A tryptophan sits in a loop just ahead of a pair of cysteines, and it is the landmark of our site on a thioredoxin domain-containing protein from Lahexavirus. The binder is a 120-residue nanobody, mutated one position at a time, with each round compared against the best version so far, the working design. Every structure and every verdict on binding here comes from computation, not experiment.

The target: MTNVKFFTAAWCVNCKNIKPVVEQYANVEYVDIDTEAGMEAASKLGIRGIPTLVKEDGEKISGANIHKVKEFLGVM

The starting nanobody: EVQLVESGGGLVQAGGSLRLSCAASGFTSLILKRTWYRQAPGKEREWVAAIYRDGSIDYADSVKGRFTISRDNSKNTVYLQMNSLKPEDTAVYYCNVAIPLNPDYYRWYWGQGTQVTVSS

Predicted structure:
Amino acid sequence: MTNVKFFTAAWCVNCKNIKPVVEQYANVEYVDIDTEAGMEAASKLGIRGIPTLVKEDGEKISGANIHKVKEFLGVM
Amino acid sequence: EVQLVESGGGLVQAGGSLRLSCAASGFTSLILKRTWYRQAPGKEREWVAAIYRDGSIDYADSVKGRFTISRDNSKNTVYLQMNSLKPEDTAVYYCNVAIPLNPDYYRWYWGQGTQVTVSS
């Protein structure tokens, strides 16, 4: 299964919407951008929005379109 | 274009007060979260205070009881009232706002910062 970092926050409805799909098809490390460490991690990767998924190879996708998320995870 | 303009920084003696402002423009959506950060020379950027769309507020322990975050939604402006200032509060203060960019993505934006210098 693909390993991903999932940049998220508690107030992010769109993050909640994709979470079940991401967890179904990937091993997830959550990064909370409402923490200092999480915002710093986002800054270092050039991430300026959520939801954002990052693979181990640095490839990333943003947004909550389920079709695109599944495609990113190799399902579609 | 989204723009954030901080103001209100300056030089103040220890024990003094300053009020920072951050005015946001260039968008039509509601702001979901407003956050103040600060960065002292040679240090990592530090979270200070946040106010959410629903009005809930959080503070870093180091500023609790001395700083007050507030907002004016009609002006898309967030404020930071800083009282009982200490030399350790010396930093560039940045505002950060999170807004919906489109229906499935939330983006945050940074201001350029305003310098606060507290002399002993």

Numbering runs sequentially along each chain, with no antibody scheme. At the start, all three of the nanobody's binding loops (CDR1, CDR2 and CDR3) meet that tryptophan, the target's Trp11.

Q: What happens when we mutate the binder's tyrosine 105 to lysine?

A: This CDR3 tyrosine lies against the target's Gly49, Ile50, Ser62 and Gly63 and hydrogen-bonds to the Gly49 backbone. The mutant is a poorer predicted binder. Lysine keeps only the Gly63 contact, probably because a thin chain cannot cover this glycine-rich surface as a flat ring does.

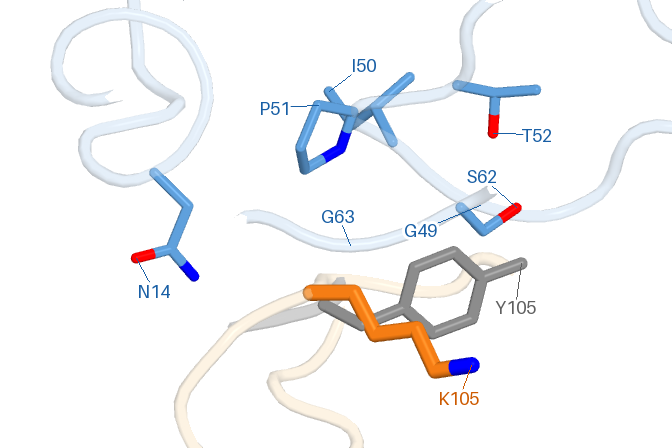
Tyrosine 105 to lysine near target Gly49, Ile50 and Gly63, with the old side chain gray, the new one orange and the target blue. The close-ups each come from a single predicted structure, whose polar contacts are dashed; the description keeps to bonds found in a majority of the models.

Q: What about tyrosine 105 to serine?

A: With the same ring and hydrogen bond removed, the nanobody is less likely to bind, by the model. Serine only grazes the target, and the binder's Asp104 and Tyr106 lose contacts too. It has a hydroxyl, but apparently lacks the reach.

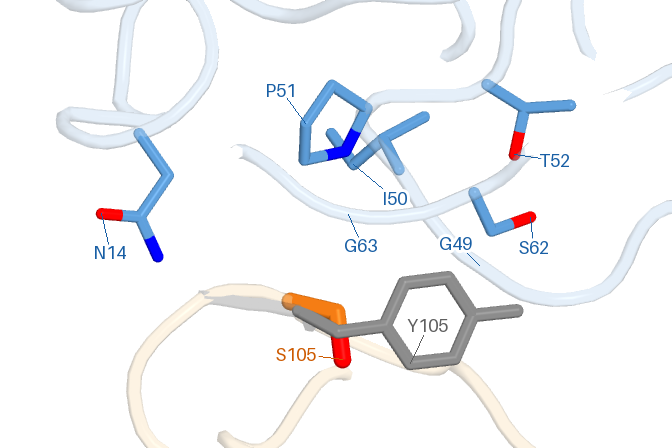
Tyrosine 105 to serine, beside target Gly49, Ile50 and Gly63.

Q: And tyrosine 105 to threonine?

A: Again giving up the ring's hold on target Gly49 and its neighbors, this version is expected to be a much weaker binder. Threonine merely brushes the target's Asn14, Ile50 and Gly63. The contacts don't explain why it costs more than serine.

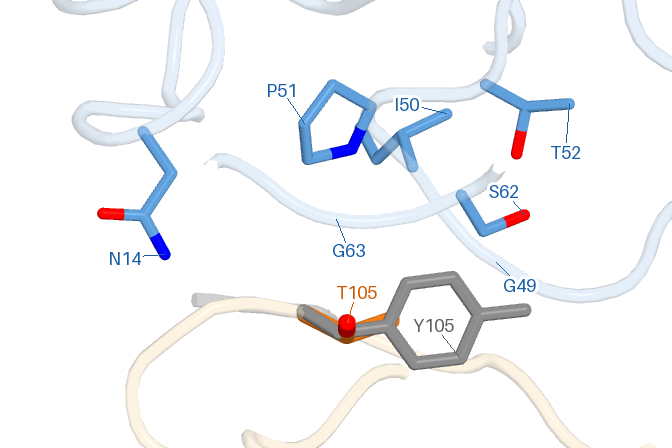
Tyrosine 105 to threonine, with target Asn14, Ile50 and Gly63.

Q: How does proline 100 to leucine fare?

A: This CDR3 proline has no lasting contact with the target. Predicted binding is essentially unchanged. Leucine finds no partner either, and the binder's Asp104 loses a backbone hydrogen bond to target Asn14 at little apparent cost. We keep the proline.

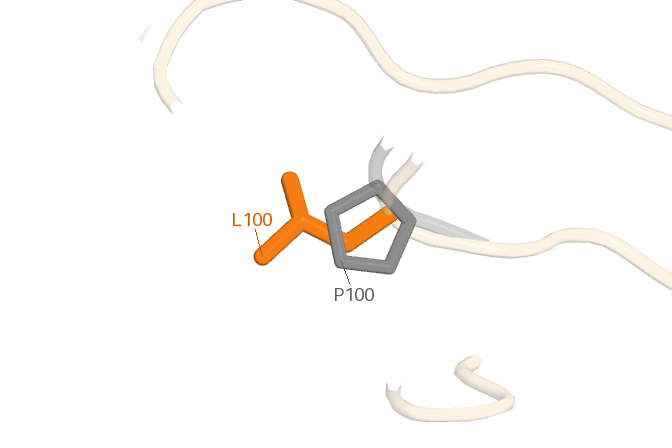
Proline 100 to leucine, with no target residue close enough to draw.

Q: What does leucine 32 to methionine do?

A: Leucine 32, in CDR1, rests on the target's Trp11. The mutant is a better predicted binder and becomes the working design. Methionine touches the same tryptophan, and its flexible, sulfur-bearing chain may fit the ring more closely. Elsewhere, the binder's Tyr37 gains contact with target Met39, while its Tyr106 stops packing on Ile50.

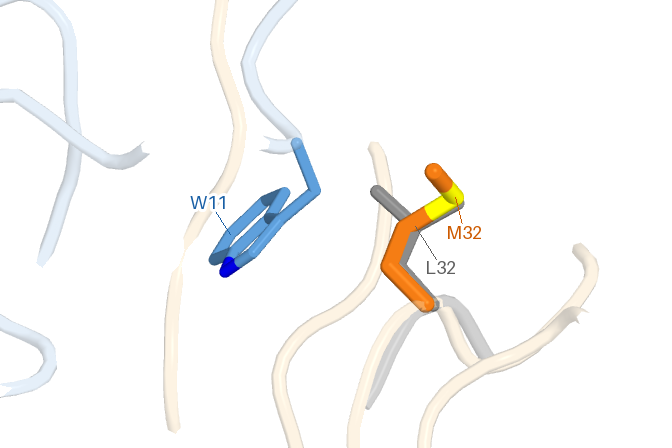
Leucine 32 to methionine, beside target Trp11.

Q: What follows from tyrosine 106 to arginine?

A: This CDR3 tyrosine contacts the target's Trp11, Cys12 and Asn14, and its backbone hydrogen-bonds to that of Ile50. By the model, the mutant is far less likely to bind. Arginine keeps Trp11 and the backbone bond and even hydrogen-bonds to Asn14, but loses Cys12, and the binder's Lys33 stops packing on target Asp34. A positive charge probably sits badly in this largely nonpolar spot.

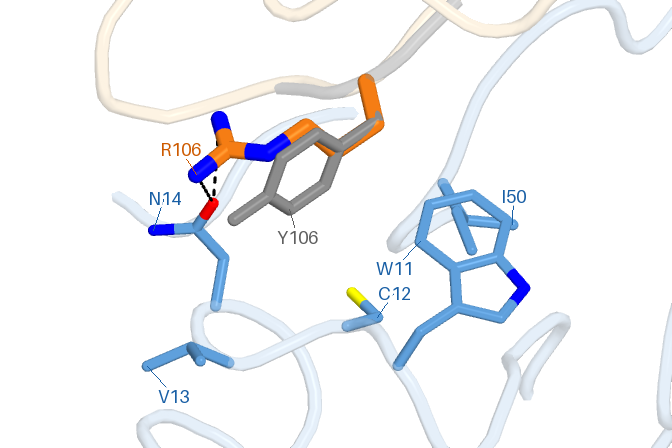
Tyrosine 106 to arginine, among target Trp11, Cys12, Asn14 and Ile50.

Q: What if we change arginine 107 to proline?

A: This CDR3 arginine leans on the target's Arg48, bringing like charges together. The result is expected to be a weaker binder. Proline ends the charge conflict but hardly reaches Arg48, and the binder's Tyr106 slips off target Asn14. Lost packing and a constrained backbone are plausible causes.

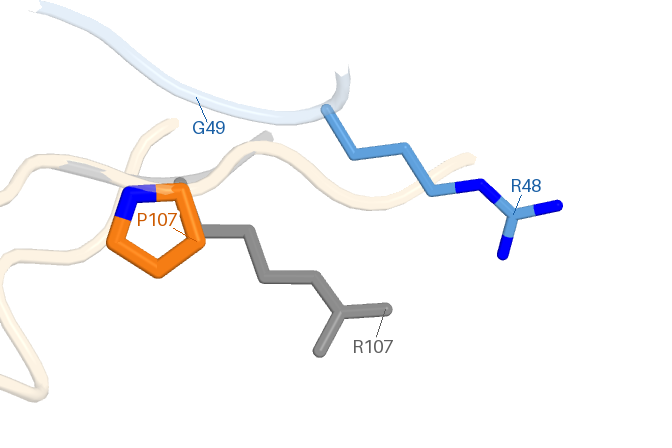
Arginine 107 to proline, next to target Arg48 and Gly49.

Q: Where does tryptophan 108 to aspartate lead?

A: This CDR3 tryptophan nestles among the target's Ile33, Met39, Ala42 and the stretch from Ile47 to Ile50, with a backbone hydrogen bond to Arg48. The mutant is a far poorer predicted binder, and the model cannot place it on the target with confidence. A small, charged side chain presumably leaves this greasy pocket unfilled.

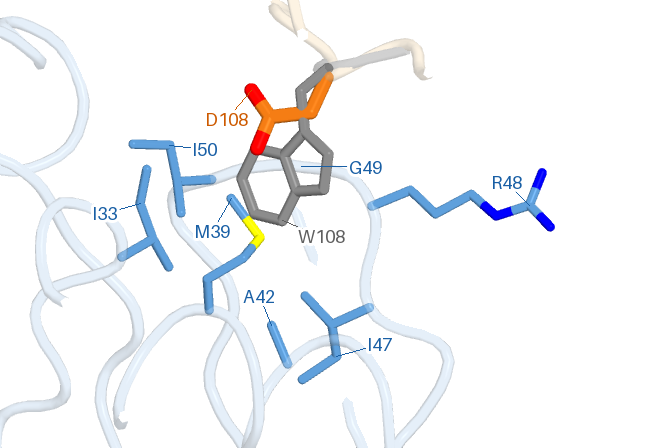
Tryptophan 108 to aspartate, laid onto the earlier design's pose among target Ile33, Met39, Ala42 and Ile47.

Q: How about asparagine 96 to serine?

A: Asparagine 96, at the base of CDR3, only skims the target's Met39. The change makes the nanobody less likely to bind, by the model. Serine makes no consistent contact, and the binder's Tyr37 also loses Met39, though such small differences leave the cause unclear.

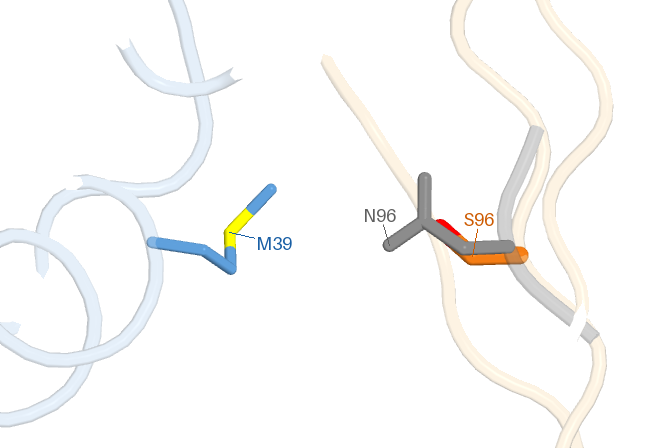
Asparagine 96 to serine, near target Met39.

Q: What comes of aspartate 104 to serine?

A: This CDR3 aspartate touches the target's Gly63 and Ala64, makes backbone hydrogen bonds to Asn14 and Ala64, and bonds to the Ala64 backbone through its side chain too. The mutant is about as likely to bind, by the model. Serine drops the side-chain bond but keeps the rest, suggesting that the backbone does most of the work. The binder's Tyr37 again leaves target Met39, and the aspartate stays.

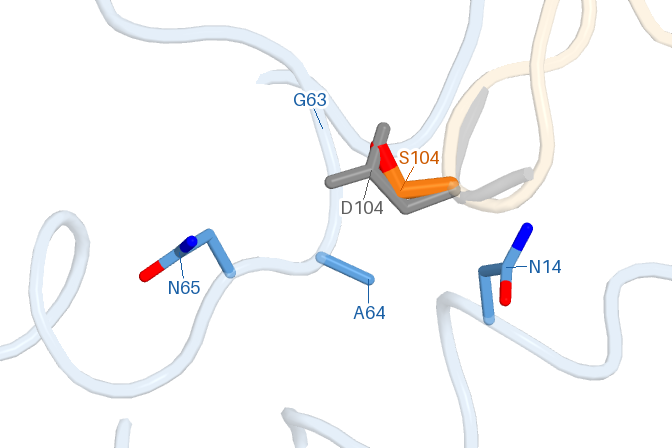
Aspartate 104 to serine, with target Asn14, Gly63, Ala64 and Asn65.

Q: What is the effect of arginine 107 to glutamine?

A: We return to the arginine lying against the target's Arg48. The mutant is neither a better nor a poorer predicted binder, so arginine remains. Glutamine preserves the packing without the like charge, while the binder's Tyr37 loses target Met39. Taken with proline, this suggests that contact and backbone shape matter more here than charge.

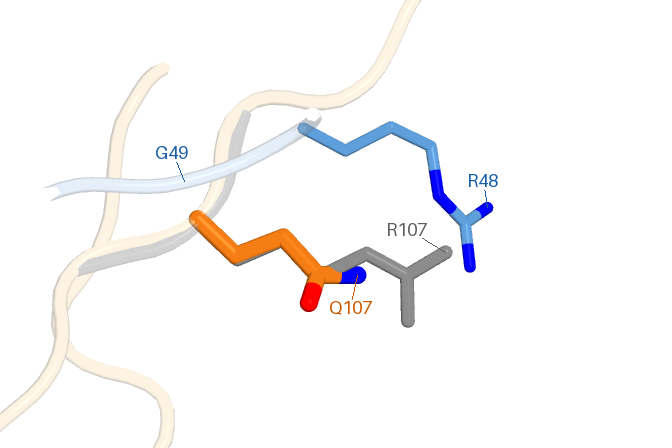
Arginine 107 to glutamine, beside target Arg48 and Gly49.

Q: How does the model judge tyrosine 52 to arginine?

A: Tyrosine 52, in CDR2, sits against the target's Trp11. We get a poorer predicted binder. Arginine leaves the tryptophan and forms a salt bridge with target Asp34, which seems not to repay the lost aromatic packing.

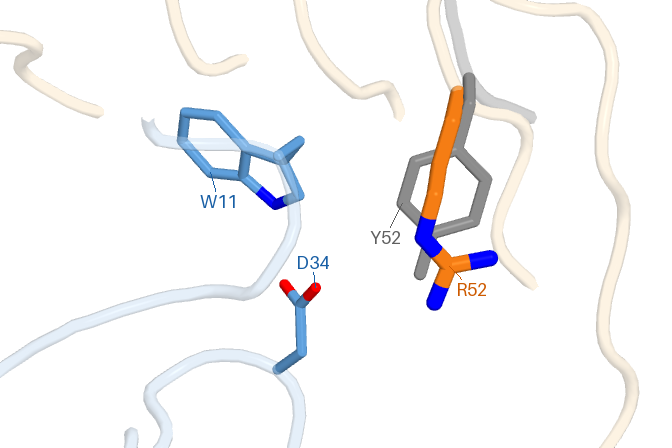
Tyrosine 52 to arginine, with target Trp11 and Asp34.

Q: What happens with asparagine 102 to threonine?

A: This CDR3 asparagine makes no stable contact with the target. The mutant is expected to be a stronger binder, and we carry it forward. Threonine stays clear of the target too, but the binder's Tyr106 regains its packing on target Ile50. The effect may come indirectly, through the shape of the loop.

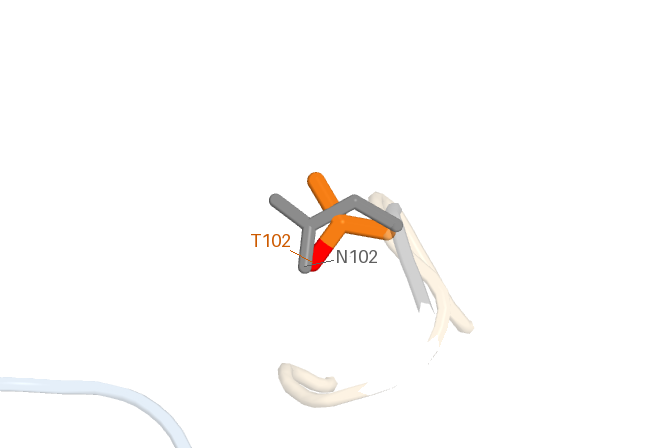
Asparagine 102 to threonine, with no target residue near enough to show.

Q: What about tyrosine 106 to isoleucine?

A: The tyrosine now contacts the target's Trp11, Cys12, Asn14 and Ile50. Predicted binding holds about level, and we keep tyrosine. Isoleucine retains only Trp11 and the backbone bond to Ile50; elsewhere, a backbone bond to target Asn14 disappears, as does a like-charge approach between binder Glu44 and target Glu40. Set beside arginine, this suggests that nonpolar character counts for more than the ring.

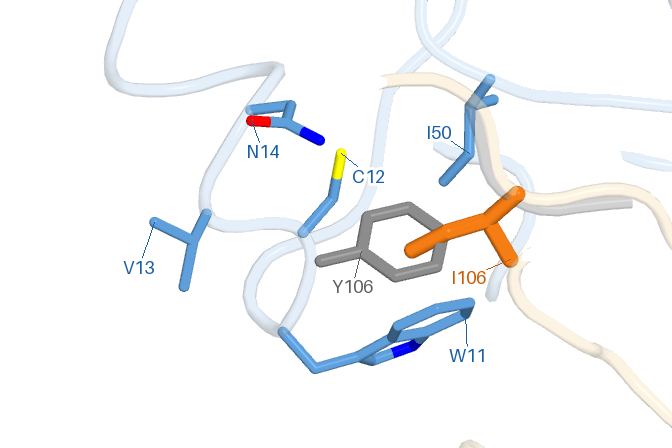
Tyrosine 106 to isoleucine, among target Trp11, Cys12, Asn14 and Ile50.

Q: What does alanine 98 to isoleucine bring?

A: This CDR3 alanine touches the target's Trp11. The mutant is more likely to bind, by the model, and takes over as the working design. Isoleucine meets the same ring, probably with more nonpolar surface. The binder's Glu44 also no longer sits close to target Glu40.

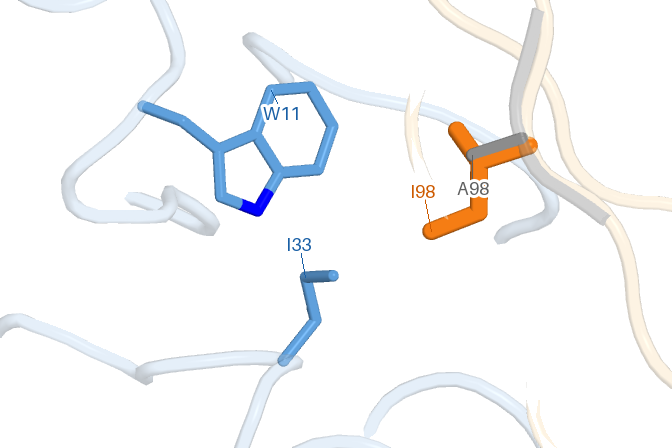
Alanine 98 to isoleucine, near target Trp11 and Ile33.

Q: How does tyrosine 52 to arginine fare in this working design?

A: Here the tyrosine packs against both Trp11 and Asp34 of the target. Once again, the mutant is expected to be a weaker binder. Arginine trades that packing for the Asp34 salt bridge, and binder Glu44 moves back near target Glu40. Covering the tryptophan still appears to be worth more.

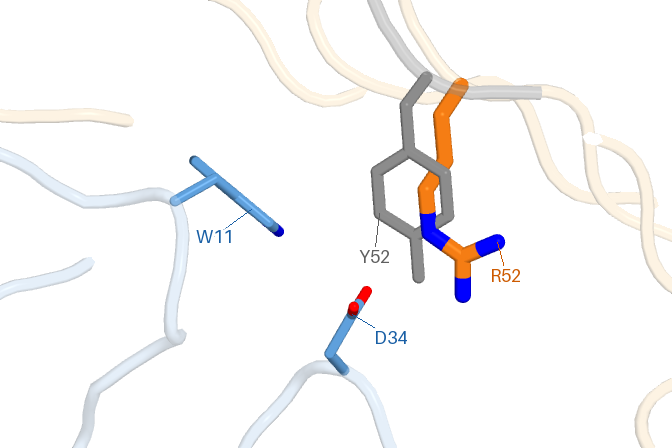
Tyrosine 52 to arginine in the updated design, beside target Trp11 and Asp34.

Q: And methionine 32 to phenylalanine?

A: The methionine lies on the target's Trp11. Replacing it gives a poorer predicted binder. Phenylalanine still touches Trp11, but the binder's Tyr52 swaps packing on target Asp34 for a hydrogen bond, and its Tyr106 stops packing on Ile50. The rigid ring may crowd a space that methionine can adapt to.

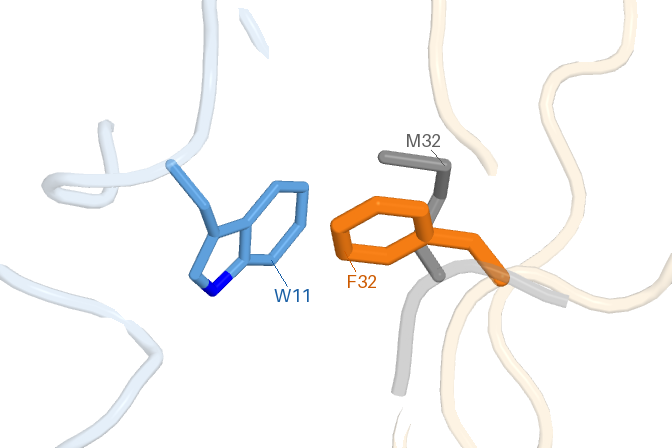
Methionine 32 to phenylalanine, against target Trp11.

The best design overall carries leucine 32 to methionine, asparagine 102 to threonine and alanine 98 to isoleucine. It is a far better predicted binder than the start, and the model is confident in its interface.

Its sequence: EVQLVESGGGLVQAGGSLRLSCAASGFTSLIMKRTWYRQAPGKEREWVAAIYRDGSIDYADSVKGRFTISRDNSKNTVYLQMNSLKPEDTAVYYCNVIIPLTPDYYRWYWGQGTQVTVSS

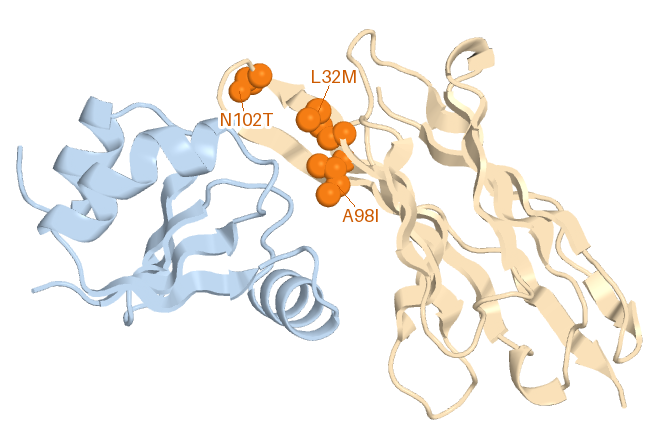
The final complex, with the target pale blue, the binder pale orange and the mutated side chains as orange spheres.

So what does this target want? The predictions favor a snug, largely nonpolar surround for its Trp11: a flexible methionine at binder position 32, isoleucine at 98, tyrosine at 52, and tyrosine or isoleucine at 106. They also favor the binder's Trp108 in the pocket by target Met39 and Ile47, and its Tyr105 across target Gly49 and Gly63.

Backbone hydrogen bonds from binder positions 104, 106 and 108 appear to hold CDR3 in place, with some freedom of side chain at 104 and 107. Threonine at 102 and asparagine at 96 are preferred despite little or no direct contact. The predictions argue against charged replacements at 52, 105, 106 or 108, small side chains at 105, proline at 107 and phenylalanine at 32.